The target was a bacterial DUF1830 domain-containing protein, possibly a single domain of a longer chain. The site was a mixed surface of strands, short helical stretches and loops, rich in acidic and aromatic side chains, and the binder was a nanobody. All structures and outcomes here were computed, with no affinity measured in an experiment.

Target sequence: MISSFELWLETEEYETDLDVTDPCDNFCSIAVTLADGRRYAMNVWTFNFLPLARYDDNYDIREGQEPAKYVLPPDLFVERLDRATLETVIVDLLAKNLMNPNWLCQPD

Starting nanobody: QVKLQESGGGLVQPGGSLRLSCASSVPVSSLNFAGWYRQAPGKQRELVAGIMRFNRKAYADSVKGRFTISRDDAKNTVFLQMNSLTTEDTAVYYCNAHYFEGYEFGYYWGQGTQVTVSS

Structure prediction before any mutation:
């Protein structure tokens, strides 16, 4: 039985032709709405974005810029930030009961 | 609710410079996206420059190398430095922000500021 949910991706709200949007080295907020109305919100990074997150301008790792000594992590890491990958990940999280309760949005 | 106020537009000669400012009612560091769109008479609104989380920046091809977007958290303001202006840059410039907080994602626009490049 296929799980039913609606997936919202922040990156789909921008112009897709921006030079800085590589699905393999990116970050995005997402929201997942289940059929019963529960809505989860989470910050997602690709694994490849993590080393870039240590720099103030991750498109210009300039001579002399020191990387940050720490970064605060996202809620979830994925291989790619595209709809197909995220849908597969969400199906797996739901199937394994791994949706974190702390990601739940409060209804009004 | 996010409120945005543009300033810095005006009349300038070709080759000149202007600096646009966008003051935000919420910390600019908390915005998912802040950027500038422009619309010339009879044309569609187009993205000019944007700054995202982690200081990730993007520019339209027509302005690369001439325009610089930046963010000043202390002043709670996003800036667009426009250099080497041409008459083709004449437009109303709009500040835009995306803000995702808890339950909803919002889009917010300023009222626009006119930039006129004329001899």
């Amino acid at each position: 039985m296929i799980s039913s949910f609606e997936l919202w991706l922040e990156t789909e709200e921008y112009e897709t032709d921006l030079d800085v949007t590589d699905p393999c080295d990116n970050f995005c907020s997402i929201a997942v709405t289940l059929a019963d109305g529960r809505r989860y919100a989470m910050n997602v990074w690709t694994f490849n974005f993590l080393p870039l997150a240590r720099y103030d301008d991750n498109y210009d790792i300039r001579e002399g810029q020191e990387p940050a000594k720490y970064v605060l992590p996202p809620d979830l890491f994925v291989e790619r930030l595209d709809r197909a990958t995220l849908e597969t990940v969400i199906v797996d999280l739901l199937a394994k009961n791994l949706m974190n309760p702390n990601w739940l949005c409060q209804p009004d | 609710q996010v409120k945005l106020q543009e300033s810095g537009g005006g009349l300038v000669q070709p080759g000149g410079s202007l600096r646009l400012s966008c003051a935000s009612s919420v910390p600019v560091s908390s915005l998912n996206f802040a950027g500038w769109y422009r619309q010339a008479p009879g044309k569609q609104r187009e993205l000019v420059a944007g700054i995202m989380r982690f200081n990730r920046k993007a520019y339209a091809d027509s302005v690369k190398g001439r325009f610089t977007i930046s963010r000043d958290d202390a002043k709670n303001t996003v800036f667009l430095q426009m250099n080497s202006l041409t008459t083709e840059d004449t437009a109303v410039y709009y500040c835009n922000a995306h803000y995702f907080e808890g339950y909803e994602f919002g889009y917010y626009w300023g009222q626009g500021t006119q930039v006129t490049v004329s001899s």

Residues are numbered sequentially along each chain, not by an antibody scheme. In the starting model, the nanobody's CDR1 met the target's Glu10 and Tyr14, and its CDR2 lay around Phe27 and the acidic loops nearby. CDR3 stretched from the target's Trp8 and Glu13 to Arg39 and the C-terminal tail.

The first mutant changed Phe33 to Ser in CDR1, and its predicted affinity was lower than that of the starting design. The phenylalanine had rested against the target's Tyr14, whereas the serine mutant could not be placed on the target with confidence. A small polar side chain probably could not replace the ring's broad contact. Phe33 was kept.

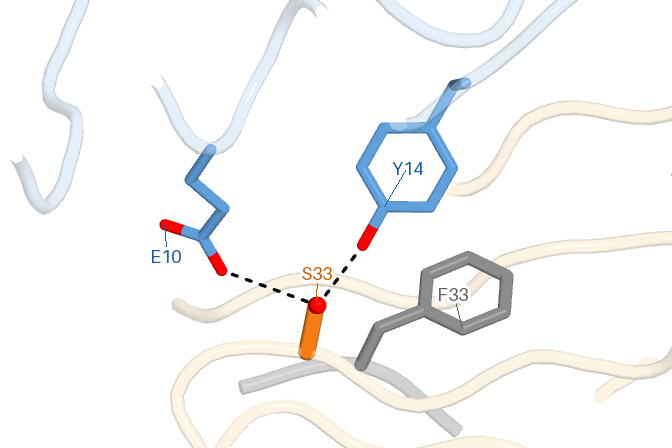
Phe33 to Ser near the target's Glu10 and Tyr14, with the old side chain gray, the new one orange and target residues blue. Each close-up shows one of several predicted models, with close polar atoms joined by dashes; the text follows the consensus of the predictions, so the two can differ.

For this binder, Tyr59 to Gly in CDR2 was predicted to be binding-neutral. The tyrosine had no consistent partner, and the glycine only grazed the target's Asp17. Elsewhere, the binder's Asn32 gained a hydrogen bond to Ser29, and its Ala58 lost contact with Leu18. The ring seemed to contribute little, but removing it offered no advantage, so Tyr59 stayed.

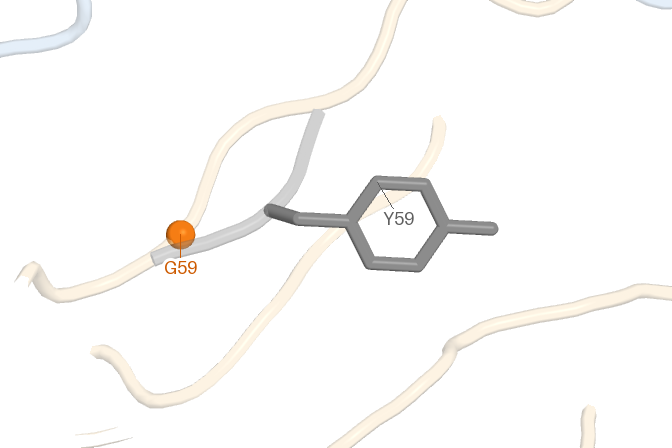
Tyr59 to Gly, with no target residue near enough to be drawn.

Bearing Phe33 to Trp, the binder was expected to hold the target with about the same strength. The indole preserved the contact with the target's Tyr14 and also reached Leu18. An aromatic ring of either size apparently served here, and the starting design remained the best so far.

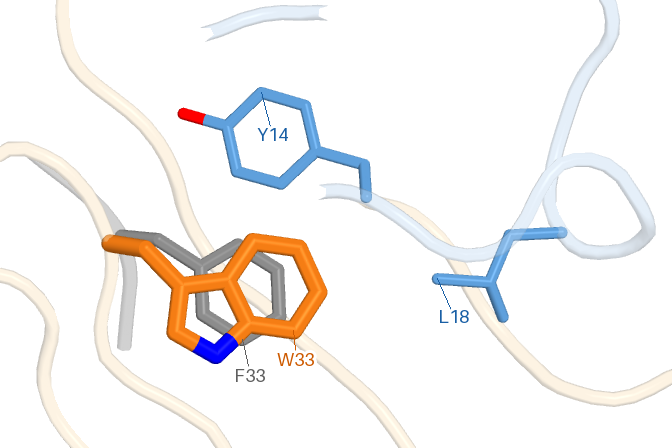
Phe33 to Trp beside the target's Tyr14 and Leu18.

The mutant with Phe100 to Trp in CDR3 had a higher predicted affinity than the best design so far. The phenylalanine had touched the target's Ala41, and the tryptophan spanned both Ala41 and Trp8. Alanine leaves room on a strand surface for a flat ring, and covering more of this nonpolar patch plausibly explained the gain. Trp100 was carried forward.

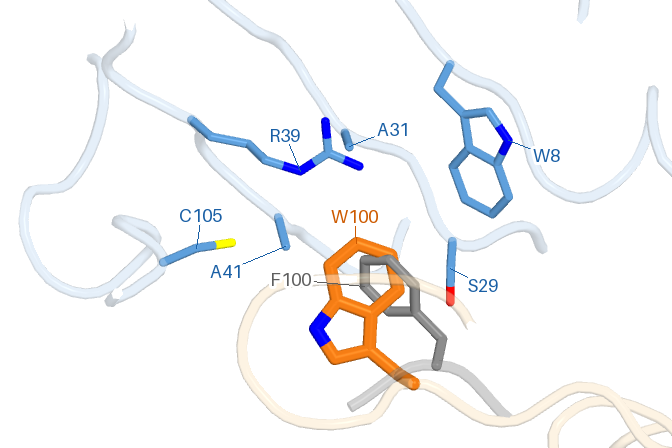
Phe100 to Trp among the target's Trp8, Ser29, Ala31, Arg39, Ala41 and Cys105.

In CDR2, Met52 to Arg was predicted to help binding. Methionine had simply leaned on the target's Tyr14. Arginine kept that contact, added Phe27, and hydrogen-bonded to Asn26 and the Phe27 backbone. Its long stem and polar tip seemed well matched to aromatic rings bordered by hydrogen-bond acceptors. Elsewhere, the binder's Phe54 reached the target's Ala53 and its Arg71 paired with Asp57, although its Asn32 lost a hydrogen bond to Glu10. Arg52 joined Trp100 in the best design so far.

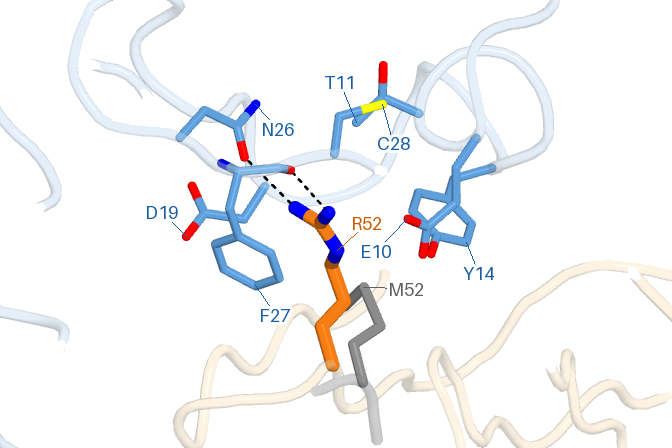
Met52 to Arg among the target's Glu10, Thr11, Tyr14, Asp19, Asn26, Phe27 and Cys28.

Carrying Phe33 to Asn, Tyr59 to Lys, His98 to Val and Tyr107 to Gly together, the binder was modelled as binding less strongly. Asn33 and Val98 still touched the target's Tyr14, with Val98 also reaching Glu13, while Lys59 found no lasting partner. Gly107 gave up the tyrosine's hydrogen bond and contact with Glu13. New salt bridges from the binder's Arg45 to Glu15 and from its Arg52 to Glu10 did not offset the changes. The loss of aromatic rings was a plausible cause, but no one substitution could be blamed, and none was kept.

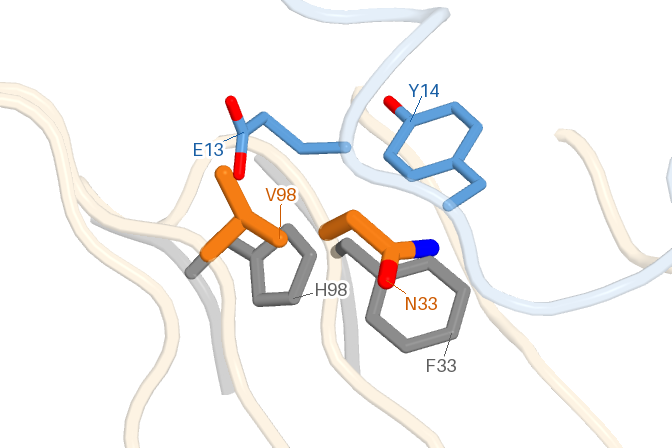
His98 to Val and Phe33 to Asn beside the target's Glu13 and Tyr14.

With Ala58 to Gly in CDR2, predicted affinity was similar to that of the best design so far. The alanine's methyl group had sat against the target's Leu18, which glycine only brushed. This small hydrophobic contact appeared dispensable, though Ala58 was retained.

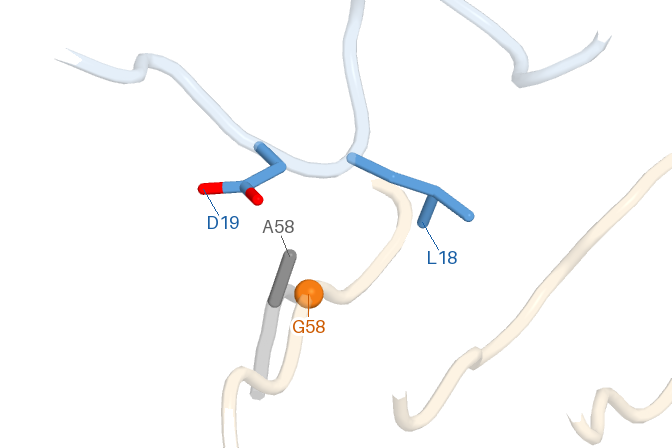
Ala58 to Gly near the target's Leu18 and Asp19.

Tyr103 to Trp in CDR3 was computed to be neutral for binding. The tyrosine had touched the target's Cys105 and used its backbone to hydrogen-bond with Arg39. Tryptophan lost that bond but spread across Arg39, Cys105, Gln106 and Pro107. Elsewhere, the binder's Asn55 gained a hydrogen bond to the Asp56 backbone, and its Arg71 parted from Asp57. Gains and losses may have cancelled, and Tyr103 stayed.

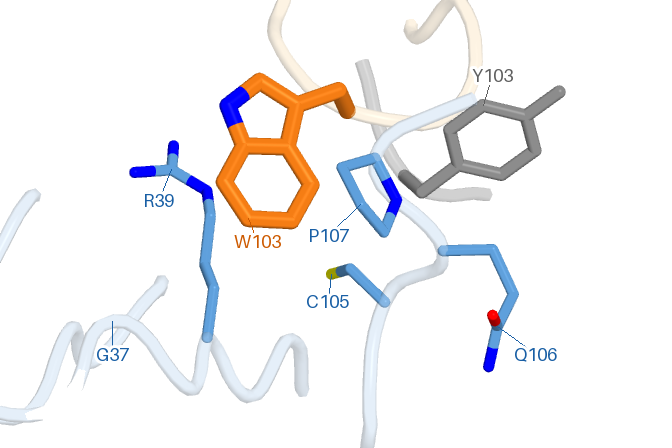
Tyr103 to Trp beside the target's Gly37, Arg39, Cys105, Gln106 and Pro107.

Bearing Arg53 to Met, Phe54 to Asp, Ala58 to Gly and Tyr107 to Phe, the binder was predicted to bind far less strongly. No reliable complex emerged. Previously, the binder's Arg53 had lain against Phe27, its Phe54 against Phe27, Phe49 and Ala53, and its Tyr107 had hydrogen-bonded to Glu13. Gly58 had been tolerated alone, which pointed to the other substitutions. Asp54 was the likeliest suspect, since it put a negative charge into a hydrophobic patch near the target's Asp56 and Asp57, but it was not tested separately. The mutant was set aside.

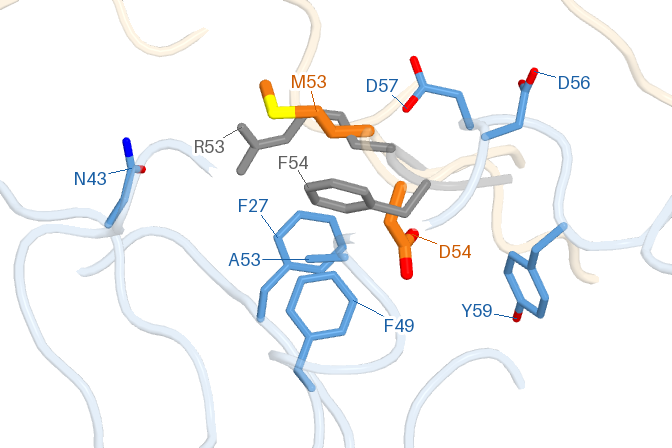
Phe54 to Asp and Arg53 to Met near the target's Phe27, Asn43, Phe49, Ala53, Asp56, Asp57 and Tyr59.

The mutant combining His98 to Arg, Trp100 to Phe, Glu101 to Thr and Tyr107 to Trp had a higher predicted affinity than the best design so far. Arg98 kept the histidine's contact with the target's Tyr14 and added a salt bridge to Glu15. The restored Phe100 now covered Trp8, Ser29 and Ala41, so reaching Trp8 did not require tryptophan. Position 101 had no regular contact before or after, and Trp107 only skimmed Glu13 and Glu15, giving up the tyrosine's hydrogen bond.

Elsewhere, the binder's Asn32 formed hydrogen bonds with Glu10 and Tyr14, and its framework Tyr37 formed one with Glu15, while its Leu47 left Glu15 and its Arg71 left Asp57. Adding a positive charge and removing a negative one may have suited this acidic target, though the credit could not be divided. All four substitutions were carried forward.

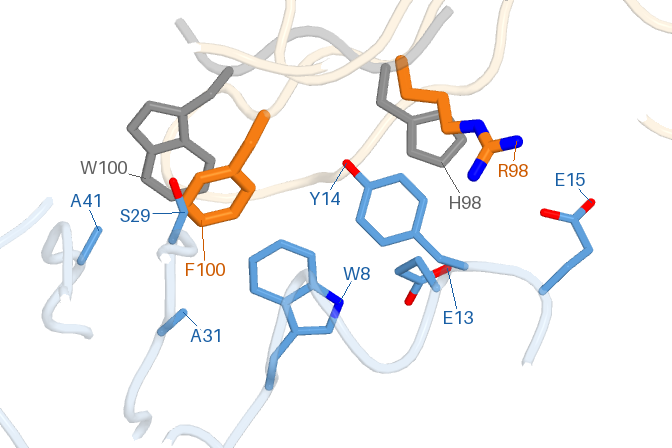
Trp100 to Phe and His98 to Arg among the target's Trp8, Glu13, Tyr14, Glu15, Ser29, Ala31 and Ala41.

For this binder, Gly102 to Pro in CDR3 was expected to hinder binding. Proline kept the backbone hydrogen bond to the target's Arg39 and added contacts with Ala41 and Cys105. However, the binder's Tyr103 lost its own backbone bond to Arg39, its Phe100 left Ser29, and its Lys57 left Asn58. The rigid ring may have bent the loop at its neighbors' expense. Gly102 was kept.

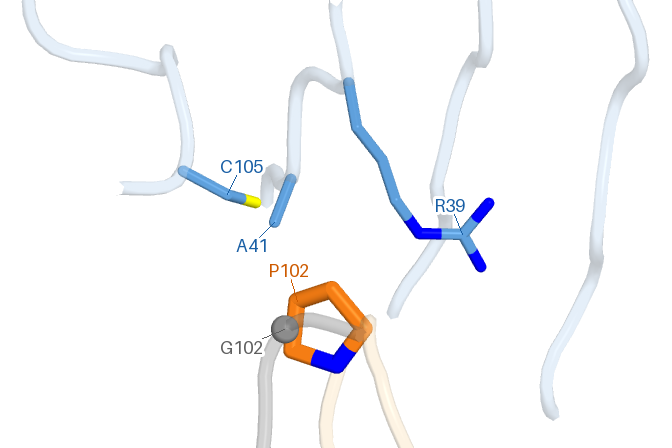
Gly102 to Pro beside the target's Arg39, Ala41 and Cys105.

With Arg53 to Pro, Ala58 to Gly, Gly102 to Pro and Glu104 to Asp, the binder was predicted to hold the target far less strongly. Pro53 still touched the target's Phe27, Gly58 only grazed Leu18, Pro102 made the same contacts as it had alone, and position 104 remained without a partner. Amid other shifts, the binder's Phe54 lost Trp45 and its Asn32 no longer lay against Glu10. The contacts did not explain so large a drop. It exceeded that of Pro102 alone, so a proline distorting CDR2 may have added to it. Nothing was kept.

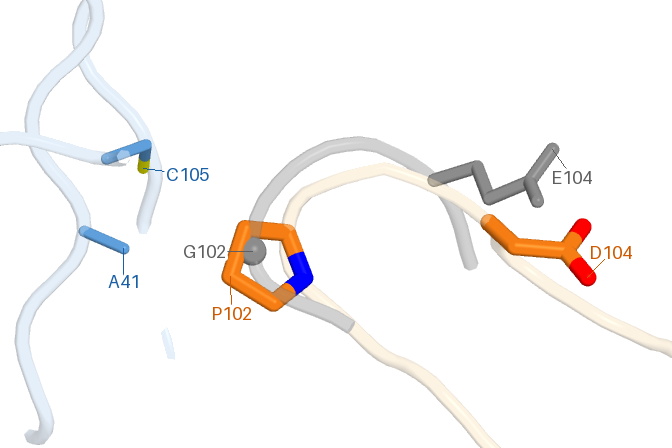
Gly102 to Pro and Glu104 to Asp near the target's Ala41 and Cys105.

The mutant with Asn32 to His, Phe33 to Met, Arg52 to Phe and Trp107 to Tyr had a far lower predicted affinity than the best design so far. Phe52 retained only the target's Tyr14, losing the Phe27 contact, the hydrogen bonds and the salt bridge to Glu10 that arginine made in this background. His32 traded hydrogen bonds with Glu10 and Tyr14 for one with Ser29, Met33 drifted off Tyr14, and Tyr107 only brushed Glu13. The binder's Arg53 picked up Glu10 without rescuing the design. Losing Arg52 probably contributed, given its earlier benefit alone, but the substitutions were not separated. All were discarded.

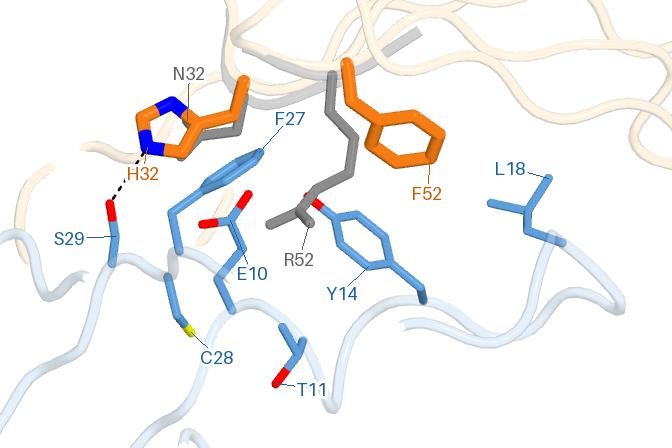
Arg52 to Phe and Asn32 to His among the target's Glu10, Thr11, Tyr14, Leu18, Phe27, Cys28 and Ser29.

In CDR3, Phe100 to Thr was predicted to hinder binding. The ring had covered the target's Trp8, Ser29 and Ala41, whereas threonine made no dependable contact. The binder's Asn32 also lost its hydrogen bonds to Glu10 and Tyr14, though Arg98 and Trp107 gained bonds to Glu13. Together with the tryptophan result, this suggested that the patch needed a large aromatic side chain. Phe100 stayed.

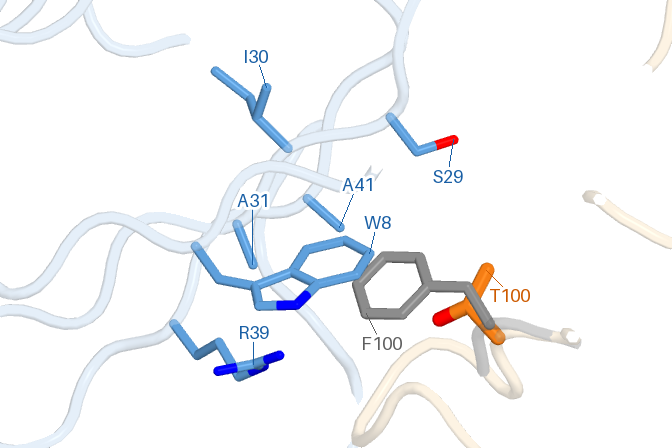
Phe100 to Thr among the target's Trp8, Ser29, Ile30, Ala31, Arg39 and Ala41.

Bearing Arg98 to Tyr, the binder was expected to bind less strongly. The tyrosine lay against the target's Trp8 and Glu13, abandoning both Tyr14 and the salt bridge to Glu15. Other CDR3 contacts shifted, with the binder's Trp107 reaching Tyr14, its Phe105 leaving Glu10 for Arg39, and its Tyr103 losing the backbone bond to Arg39. This single substitution supported the idea that a positive charge near Glu15 was useful, and Arg98 was retained.

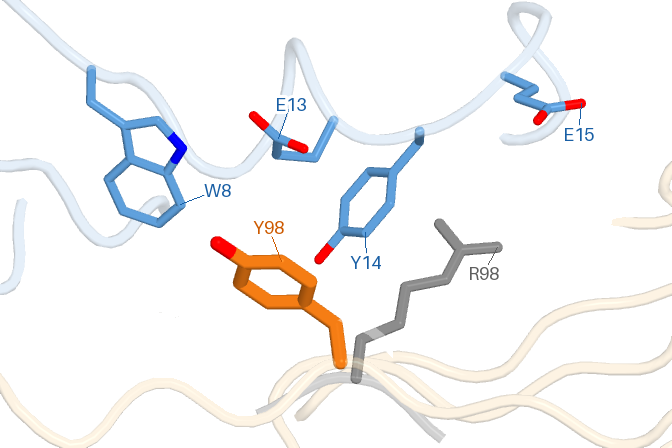
Arg98 to Tyr beside the target's Trp8, Glu13, Tyr14 and Glu15.

With Tyr103 to Ile, predicted affinity was similar to that of the best design so far. Isoleucine kept the backbone hydrogen bond to the target's Arg39 but lost the ring's contacts with Arg39, Cys105, Gln106 and Pro107, and the binder's Gly102 lost its bond to Arg39. Since tryptophan had also made little difference, side-chain contact with the target's tail appeared to matter little. Tyr103 stayed.

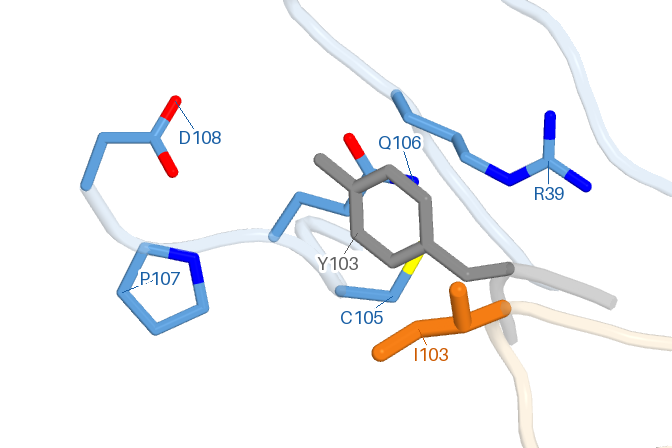
Tyr103 to Ile beside the target's Arg39, Cys105, Gln106, Pro107 and Asp108.

The best design overall differed from the start by Met52 to Arg, His98 to Arg, Glu101 to Thr and Tyr107 to Trp, with position 100 back at phenylalanine. It was predicted to bind far better than the starting nanobody, although confidence in its modelled interface was only moderate.

Final nanobody: QVKLQESGGGLVQPGGSLRLSCASSVPVSSLNFAGWYRQAPGKQRELVAGIRRFNRKAYADSVKGRFTISRDDAKNTVFLQMNSLTTEDTAVYYCNARYFTGYEFGWYWGQGTQVTVSS

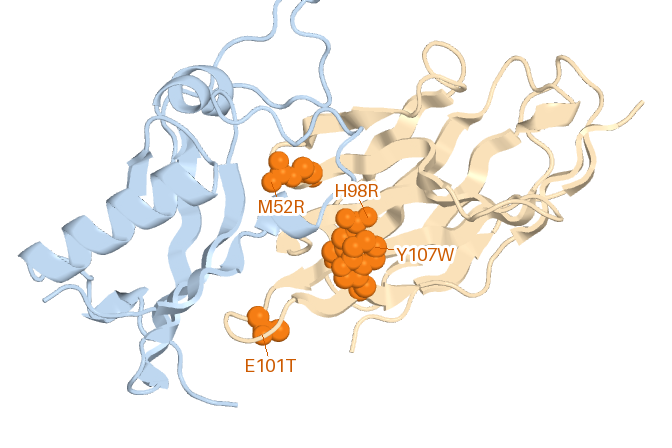
The whole final complex, with the target pale blue, the binder pale orange and side chains that differ from the start shown as orange spheres.

Against this target, the predictions favored aromatic rings on the nonpolar patches and arginines beside the acidic residues. The best-supported choices were Arg at binder position 52, reaching the target's Glu10, Tyr14, Asn26 and Phe27; Arg at 98, pairing with Glu15; Phe or Trp at 100, over Trp8 and Ala41; and Phe or Trp at 33, against Tyr14. The final model also placed the binder's Phe54 among Phe27, Trp45 and Phe49, its Arg56 against Asp25 and its Phe105 on Trp8, though none was tested alone. Binder positions 58, 59 and 103 tolerated the single substitutions tried, without gain. The predictions argued against small polar residues at 33 or 100, tyrosine at 98 and proline at 102, and, on the weaker evidence of combined mutants, against an acid at 54, proline at 53 or phenylalanine at 52.